Q: The target is 7-cyano-7-deazaguanine synthase from Caulobacteraceae, and the binder is a 71-residue minibinder.

Target: MDREEGLDHVVLLSGGLDSAAALAFLKANGADARAVFFDYGQPAAAQERKASAAIARHYDAPYEVLSVRHSASVATGELVGRNAFLILAASCFVGPRRKVVVTGIHAGTSYYDCSKAFLTSIAQLMEEQSGGEARLFSPFSDWTKADVASFAKSAQVPVAMTYSCEAGTVPPCGECASCRDRDFL

Starting design: MRRRLRRLIRRARRLLGLEDVEIDEEDIEIYLYTLEGEPPKANVNVEYGNKVNWPSLPVDEEEVREIREAR

Predicted complex (target, then binder):
Amino acid sequence: MDREEGLDHVVLLSGGLDSAAALAFLKANGADARAVFFDYGQPAAAQERKASAAIARHYDAPYEVLSVRHSASVATGELVGRNAFLILAASCFVGPRRKVVVTGIHAGTSYYDCSKAFLTSIAQLMEEQSGGEARLFSPFSDWTKADVASFAKSAQVPVAMTYSCEAGTVPPCGECASCRDRDFL
Amino acid sequence: MRRRLRRLIRRARRLLGLEDVEIDEEDIEIYLYTLEGEPPKANVNVEYGNKVNWPSLPVDEEEVREIREAR
């Protein structure tokens, strides 16, 4: 194994297919990758934590959980500012100062914090704040959901370990946007 | 330097409008991937300034071989 400092990749591992595919993408290329799961009170936190831990173990990736204490209620659906918060928190608290924060964000939702415009803005902020030491990598940013699924199949991502339901139910609710996206198989 | 790798990087830089910019080799990362039923591709991550620079390009067998050897 490489004994010199290389790029340290920090994957935002939520336990869904997209985040699992991002970890797989890095591991298939021999990248030094660790995973972080954030519990910010989202409805699916328990199921997401279980899934992300299993996926990290599957890929033999170091795994860390960070929790945010607050009194707010977090609903299903869009949480304004979520991806900016998660990306910057990973930049601040996970891994060494020199790092690459990796997301599985793809084209296919209308949320601003999944858009190319957002990714450009947040990457610029990270570069300017860190003098280039913290960077963003979103390899799927131009991909459709079908492209992510196609890659996941080619890379043998363990889809059965993933959990995408926003409601956090067992079985999955079948009604949220993420459940409908999973119908791509 | 490997001839096919240099061509791949030049293609990525042309797509990004960065052909005339000095960029260190260590600021370029190449990731191989395959979508099911499709030929392999390379994601060429070029760190320069504040732009998101992650283009993907189709690659042939010789380029795949050189990418793997460069790791």

How does this design sit on the target?

A: All structures and binding effects here are computed, not measured. The binder's first strand lays Tyr31 against target Phe25, Leu26, Asn29 and Phe137, with a hydrogen bond to target His9. Binder Tyr33 and Leu35 cover target Trp143 and Phe151. The second strand meets target Phe137, and the following loop reaches target Gln124 and Arg135. This design is the first parent, the best so far, on which each round builds.

Q: What would you expect L35F with N50S to do to binding?

A: Probably nothing, so the parent stays. Binder Phe35 keeps leucine's contacts with target Trp143, Asp147 and Phe151 and adds Ser150. Binder Ser50 touches target Glu127 as well as Gln124, while binder Val52 leaves target Leu119. These changes may offset each other.

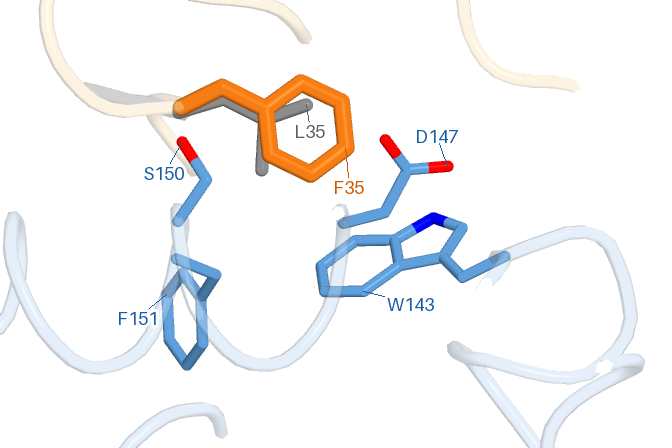
L35F is shown with the old side chain gray, the new one orange, and target Trp143, Asp147, Ser150 and Phe151 blue. These views use one predicted model apiece and draw its polar contacts as dashes; only those that persist from model to model count as bonds in the text.

Q: Should I expect L32Q to boost binding?

A: No, expect a steep decline. Binder Leu32 hydrogen-bonds to target Asn29 through its backbone, which glutamine could also do, yet the variant has no reliable placement. That contact doesn't explain the loss.

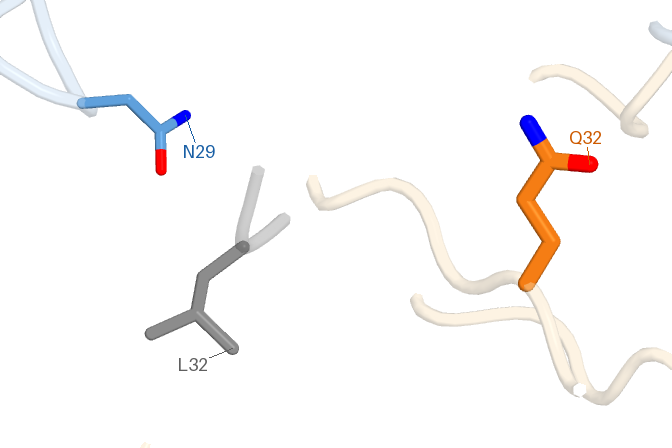
L32Q is overlaid on the parent's pose beside target Asn29.

Q: True or false: L32Q with Y33F would outperform the parent.

A: False, it is predicted to fall far short, again without a dependable pose. Phenylalanine retains the ring that binder Tyr33 sets against target Phe25, Trp143 and Phe151, but offers no rescue. Since L32Q alone fares so poorly, the tyrosine hydroxyl's value stays unknown.

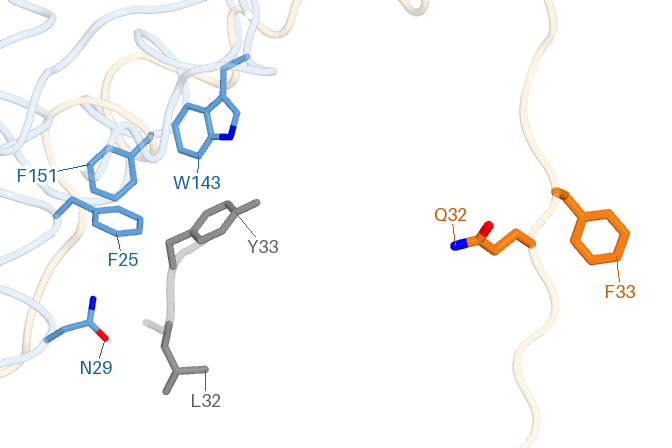
Y33F and L32Q are overlaid on the parent's pose near target Phe25, Asn29, Trp143 and Phe151.

Q: How might Y31S with N43I affect binding?

A: Probably weaken it greatly, leaving no convincing fit. Serine lacks the ring and reach that let binder Tyr31 cover a hydrophobic patch and bond to target His9. That is a plausible cause, though binder Asn43, against target Phe137, changes too.

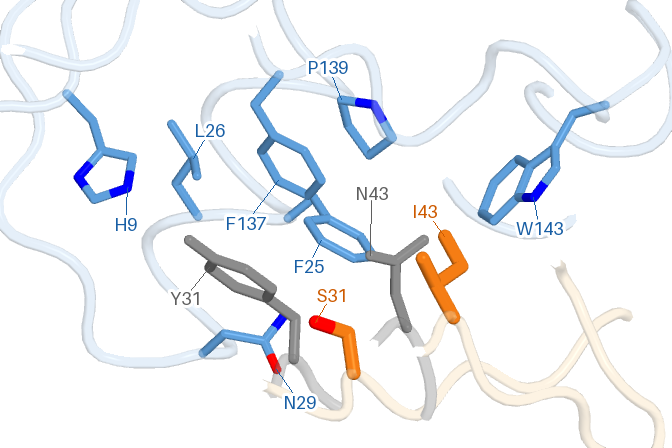
Y31S and N43I appear among target His9, Phe25, Leu26, Asn29 and Phe137.

Q: Is E29H likely to improve binding?

A: Yes, a boost is likely, and this becomes the parent. Binder His29, in the first strand, rests on target Leu7 as glutamate did. Binder Asp27 gains a salt bridge to target Arg3, and binder Glu47 switches its bridge from target Arg135 to Arg98, although some packing on target Leu136 and Phe137 goes. Removing a negative charge may help neighboring acids find partners.

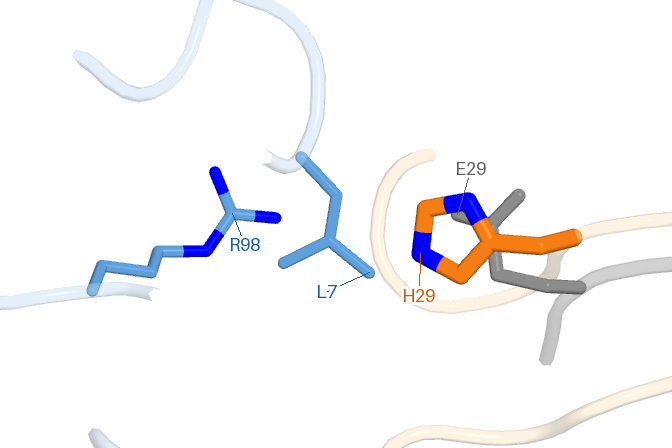
E29H is drawn with target Leu7 and Arg98.

Q: True or false: L35K with N50F would beat this parent.

A: False, predicted binding is far weaker, with no trustworthy pose. Lysine brings charge to where binder Leu35 meets target Trp143 and Phe151, while phenylalanine replaces polar binder Asn50 beside target Gln124. Either mismatch could be responsible.

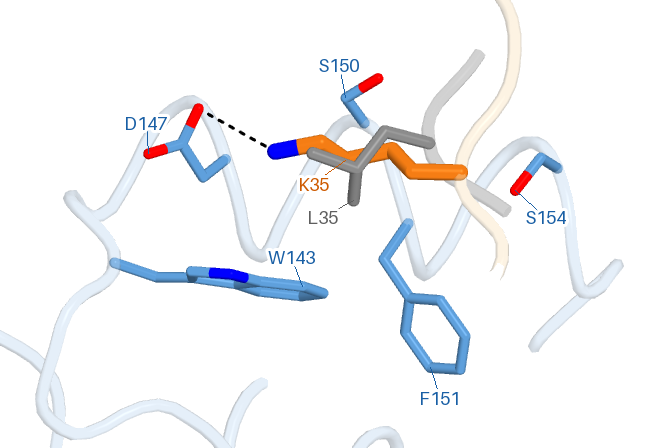
L35K appears with target Trp143, Asp147, Ser150, Phe151 and Ser154.

Q: What would L5V with T34R do to binding?

A: Probably strengthen it, and both carry forward. Binder position 5, in the first helix, has no lasting target contact either way, and binder Arg34 keeps threonine's backbone hydrogen bond to target Ser154. Elsewhere, binder Glu36 gains a bond between its backbone and that of target Ser150, binder Asn43 regains target Phe137, and binder Asn50 bonds to target Glu128. Some contacts go, including the bridge to target Arg3. The benefit looks indirect and cannot be assigned to either substitution.

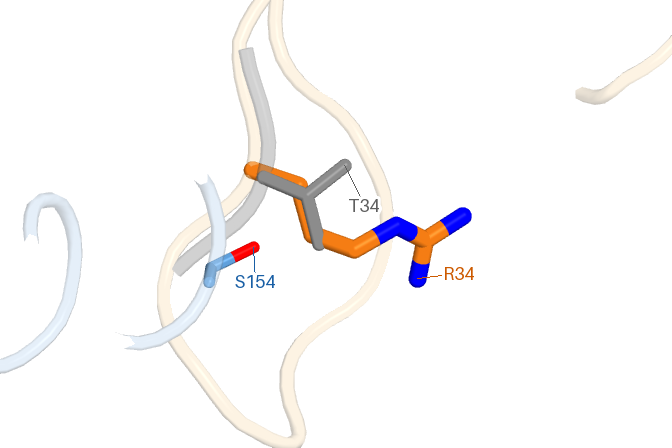
T34R is shown beside target Ser154.

Q: Should I expect a boost from G49D with N50G?

A: No, expect a decline. Binder Gly49's backbone hydrogen bond to target Arg135 disappears, as does binder Asn50's hold on target Gln124, Glu127 and Glu128. Both replacements merely graze target Glu127, suggesting a less well anchored loop.

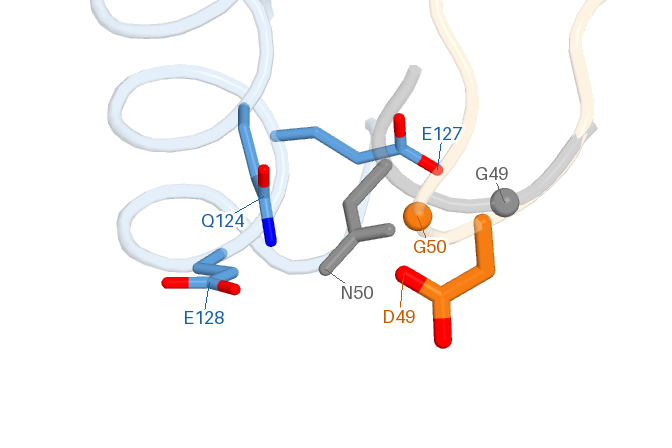
N50G and G49D appear near target Gln124, Glu127 and Glu128.

Q: True or false: G49D with N50L would outperform the parent.

A: False, it is expected to underperform badly. Binder Asp49 keeps the backbone bond to target Arg135 here, but binder Leu50 retains only target Glu127. An added acid and a side chain unable to hydrogen-bond may both suit this acidic patch poorly.

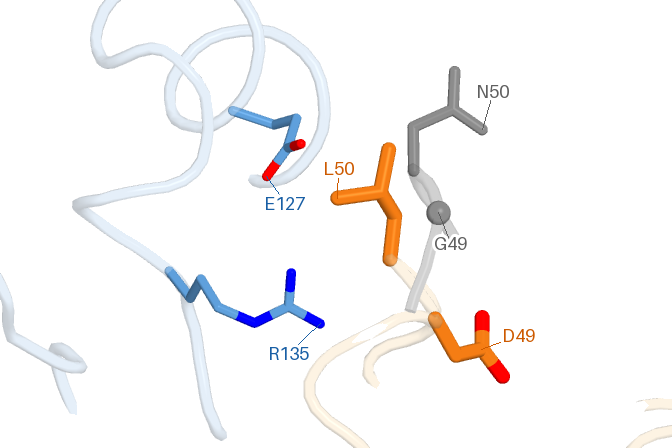
N50L and G49D appear near target Glu127 and Arg135, with the parent overlaid on the new pose.

Q: What effect, if any, would E36G have on binding?

A: Probably weaken it. Binder Gly36 keeps a hydrogen bond to target Ser150, but loses the backbone-to-backbone bond and glutamate's packing against target Ser150 and Lys153. Binder Trp54 also leaves target Leu136 and Phe137. Glycine's flexibility may loosen the loop.

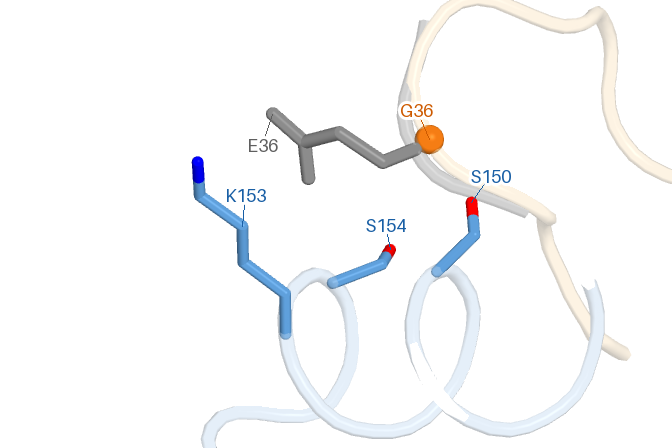
E36G is drawn with target Ser150, Lys153 and Ser154.

Q: Would L32M with N43L boost binding?

A: No, expect little change, so neither is kept. Binder Met32 preserves the backbone bond to target Asn29. Binder Leu43 extends beyond target Phe137 to Phe25 and Pro139, a sensible hydrophobic match, but losses elsewhere, including the bond to target Glu128, may cancel any gain.

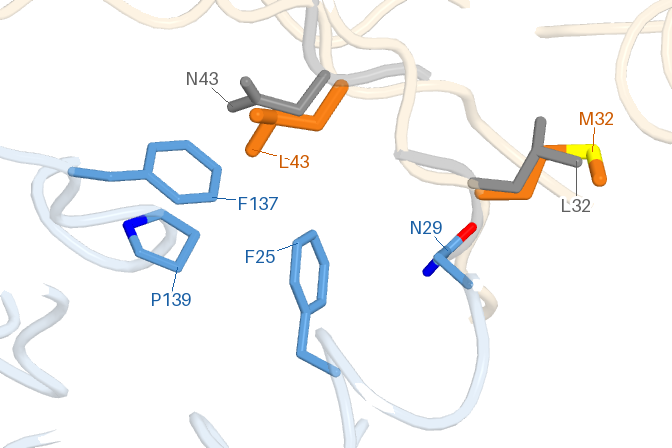
N43L and L32M appear with target Phe25, Asn29, Phe137 and Pro139.

Q: True or false: E36G with N50L would bind better than the parent.

A: False, it is predicted to bind much more weakly. The binder shifts, with its Gly36 only brushing target Ser150 and its Leu50 making no consistent contact. Weakening separate loop anchors together may explain why even binder Tyr31 loses target Leu26.

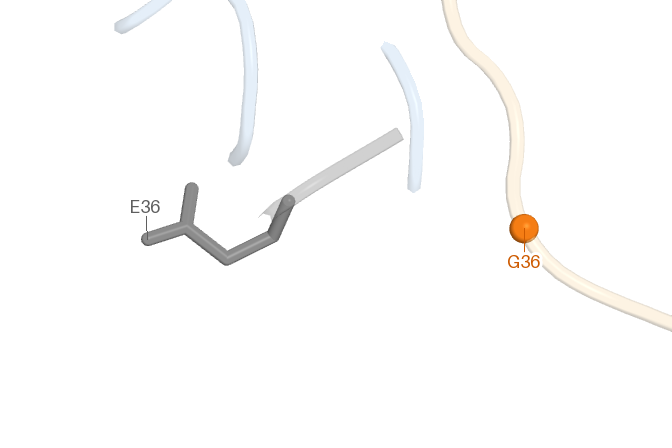
E36G is shown with the parent overlaid on the new pose and no target residue near enough to draw.

Q: What do you expect N43D with V46A to do to binding?

A: Probably weaken it sharply. In the second strand, binder Asp43 scarcely reaches target Phe137, where asparagine packed, and a charge is likely unwelcome beside that ring. Binder position 46 has no stable target contact either way, but alanine favors strands less than valine and could contribute.

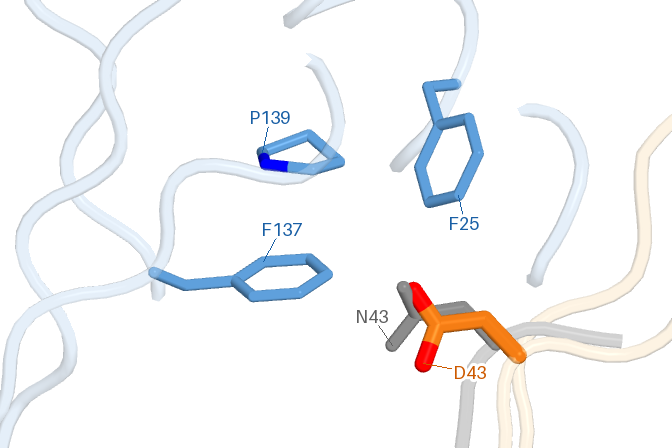
N43D appears beside target Phe25, Phe137 and Pro139.

Q: Should N50D with R71Y strengthen binding?

A: No, expect a decline. Binder Asp50 stays against target Gln124 and Glu127 and adds Ala123, but loses the hydrogen bond to target Glu128, plausibly because aspartate lacks asparagine's donor group. At the binder's C-terminus, Tyr71 gives up arginine's hydrogen bond and packing with target Asn29. Either loss could matter.

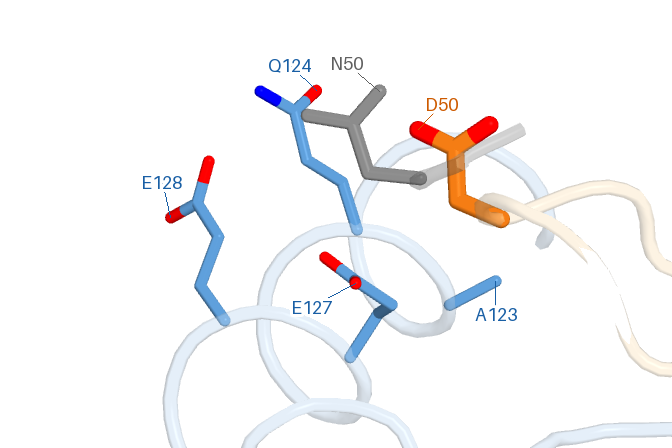
N50D is shown with target Ala123, Gln124, Glu127 and Glu128.

Q: True or false: E47N with N50L would outperform the parent.

A: False, a large drop is predicted. Binder Asn47 stays against target Arg135 and adds a backbone hydrogen bond, but binder Leu50 only skims target Gln124 and Glu127 and lacks the bond to Glu128. N50L keeps recurring in poor variants, though never alone.

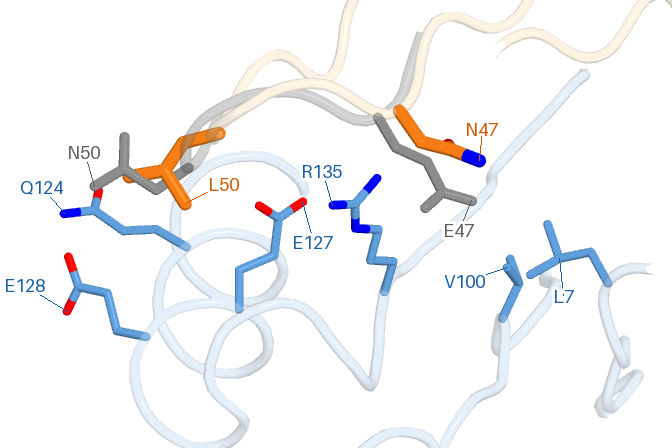
N50L and E47N appear near target Leu7, Gln124, Glu127, Glu128 and Arg135.

Q: What would N43I with K51R do to binding, if anything?

A: Probably strengthen it, and both substitutions enter the parent. Where asparagine meets only target Phe137, binder Ile43 also covers target Phe25 and Pro139. Its branched, nonpolar side chain should suit both the strand and this hydrophobic patch. Binder Leu35 gains target Ser150, while binder loop position 51 has no persistent target contact as lysine or arginine. Isoleucine has the clearer rationale, but no variant isolates it. The result also casts more suspicion on Y31S in its earlier pairing with N43I.

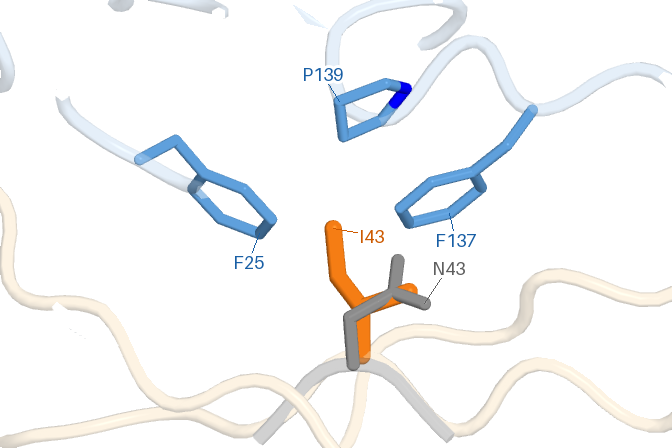
N43I is drawn with target Phe25, Phe137 and Pro139.

Q: Should I expect L32E with G49N to boost binding?

A: No, expect it to fall. Binder Glu32 keeps the backbone bond to target Asn29, but binder Asn49 loses glycine's bond to target Arg135 and only brushes that residue and Glu127. Binder Leu35 and Glu36 also lose contacts with target Ser150. New hydrogen bonds from binder Trp54 to target Ser138 and Ser141 apparently don't compensate. The loop may need glycine's backbone freedom, though the added charge at position 32 could also be responsible.

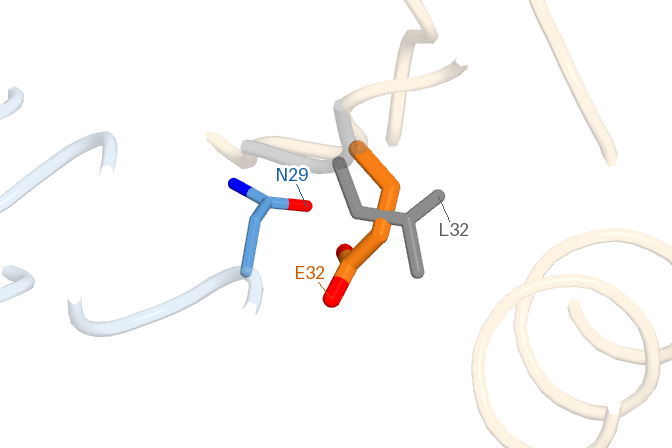
L32E is shown beside target Asn29.

Q: True or false: N50L with W54D would beat the parent.

A: False, it is predicted to underperform. Binder Leu50 keeps target Gln124 but loses Glu127. In the same loop, binder Trp54 spreads across target Leu136, Phe137, Ser138 and Ser141, whereas aspartate hardly reaches Phe137. A small acid is probably a poor stand-in for that broad ring, although the two substitutions' effects can't be separated.

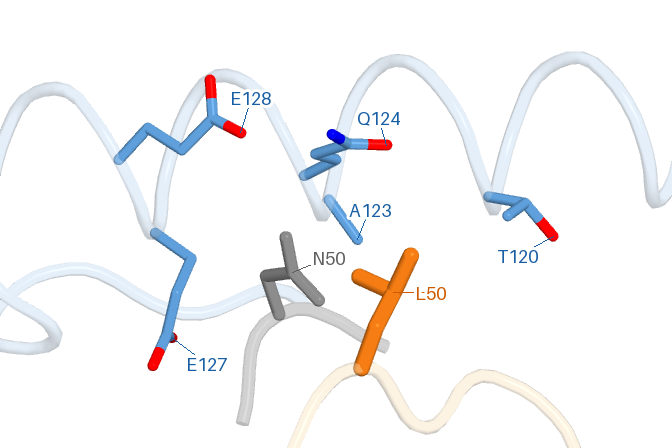
N50L appears near target Thr120, Ala123, Gln124, Glu127 and Glu128.

Q: Which design is best overall?

A: The one carrying L5V, E29H, T34R, N43I and K51R. It is predicted to bind far better than the starting design, and its interface is modelled with confidence.

Final design: MRRRVRRLIRRARRLLGLEDVEIDEEDIHIYLYRLEGEPPKAIVNVEYGNRVNWPSLPVDEEEVREIREAR

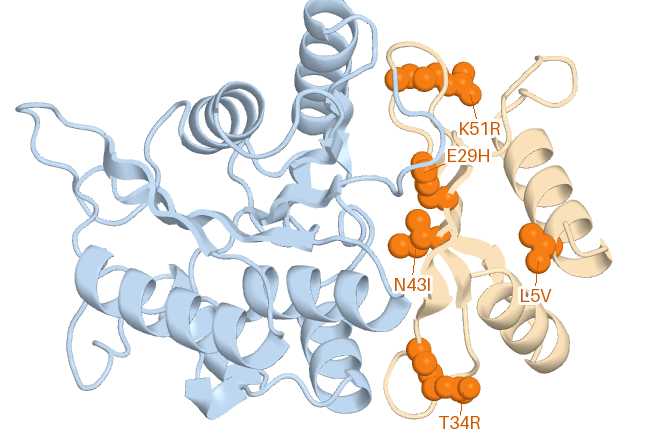
The whole final complex is shown with the target pale blue, the binder pale orange, and side chains that differ from the start as orange spheres.

Q: So what does this target want from a binder?

A: The predictions favor a hydrophobic center with polar edges. Binder Tyr31 and Tyr33 supply aromatic rings over the patch formed by target Phe25, Phe137, Trp143 and Phe151. Leucine or phenylalanine at binder position 35, isoleucine at 43 and tryptophan at 54 extend that cover.

At the edges, they favor binder His29 over glutamate beside target Leu7, and backbone hydrogen bonds from binder positions 32, 34, 36 and 49 to target Asn29, Ser154, Ser150 and Arg135, respectively. Binder position 32 does best with leucine or methionine, 36 with glutamate, 49 with glycine, and 50 with a small, neutral, polar side chain such as asparagine or serine. Binder Arg71 adds a bond to target Asn29.

The clearest things to avoid are glutamine at binder position 32 and glycine at 36, each predicted to hurt on its own. Paired substitutions also argue, less firmly, against removing the rings at 31 or 54, putting lysine at 35 or aspartate at 43, replacing Gly49, and making position 50 bulky and hydrophobic, or acidic.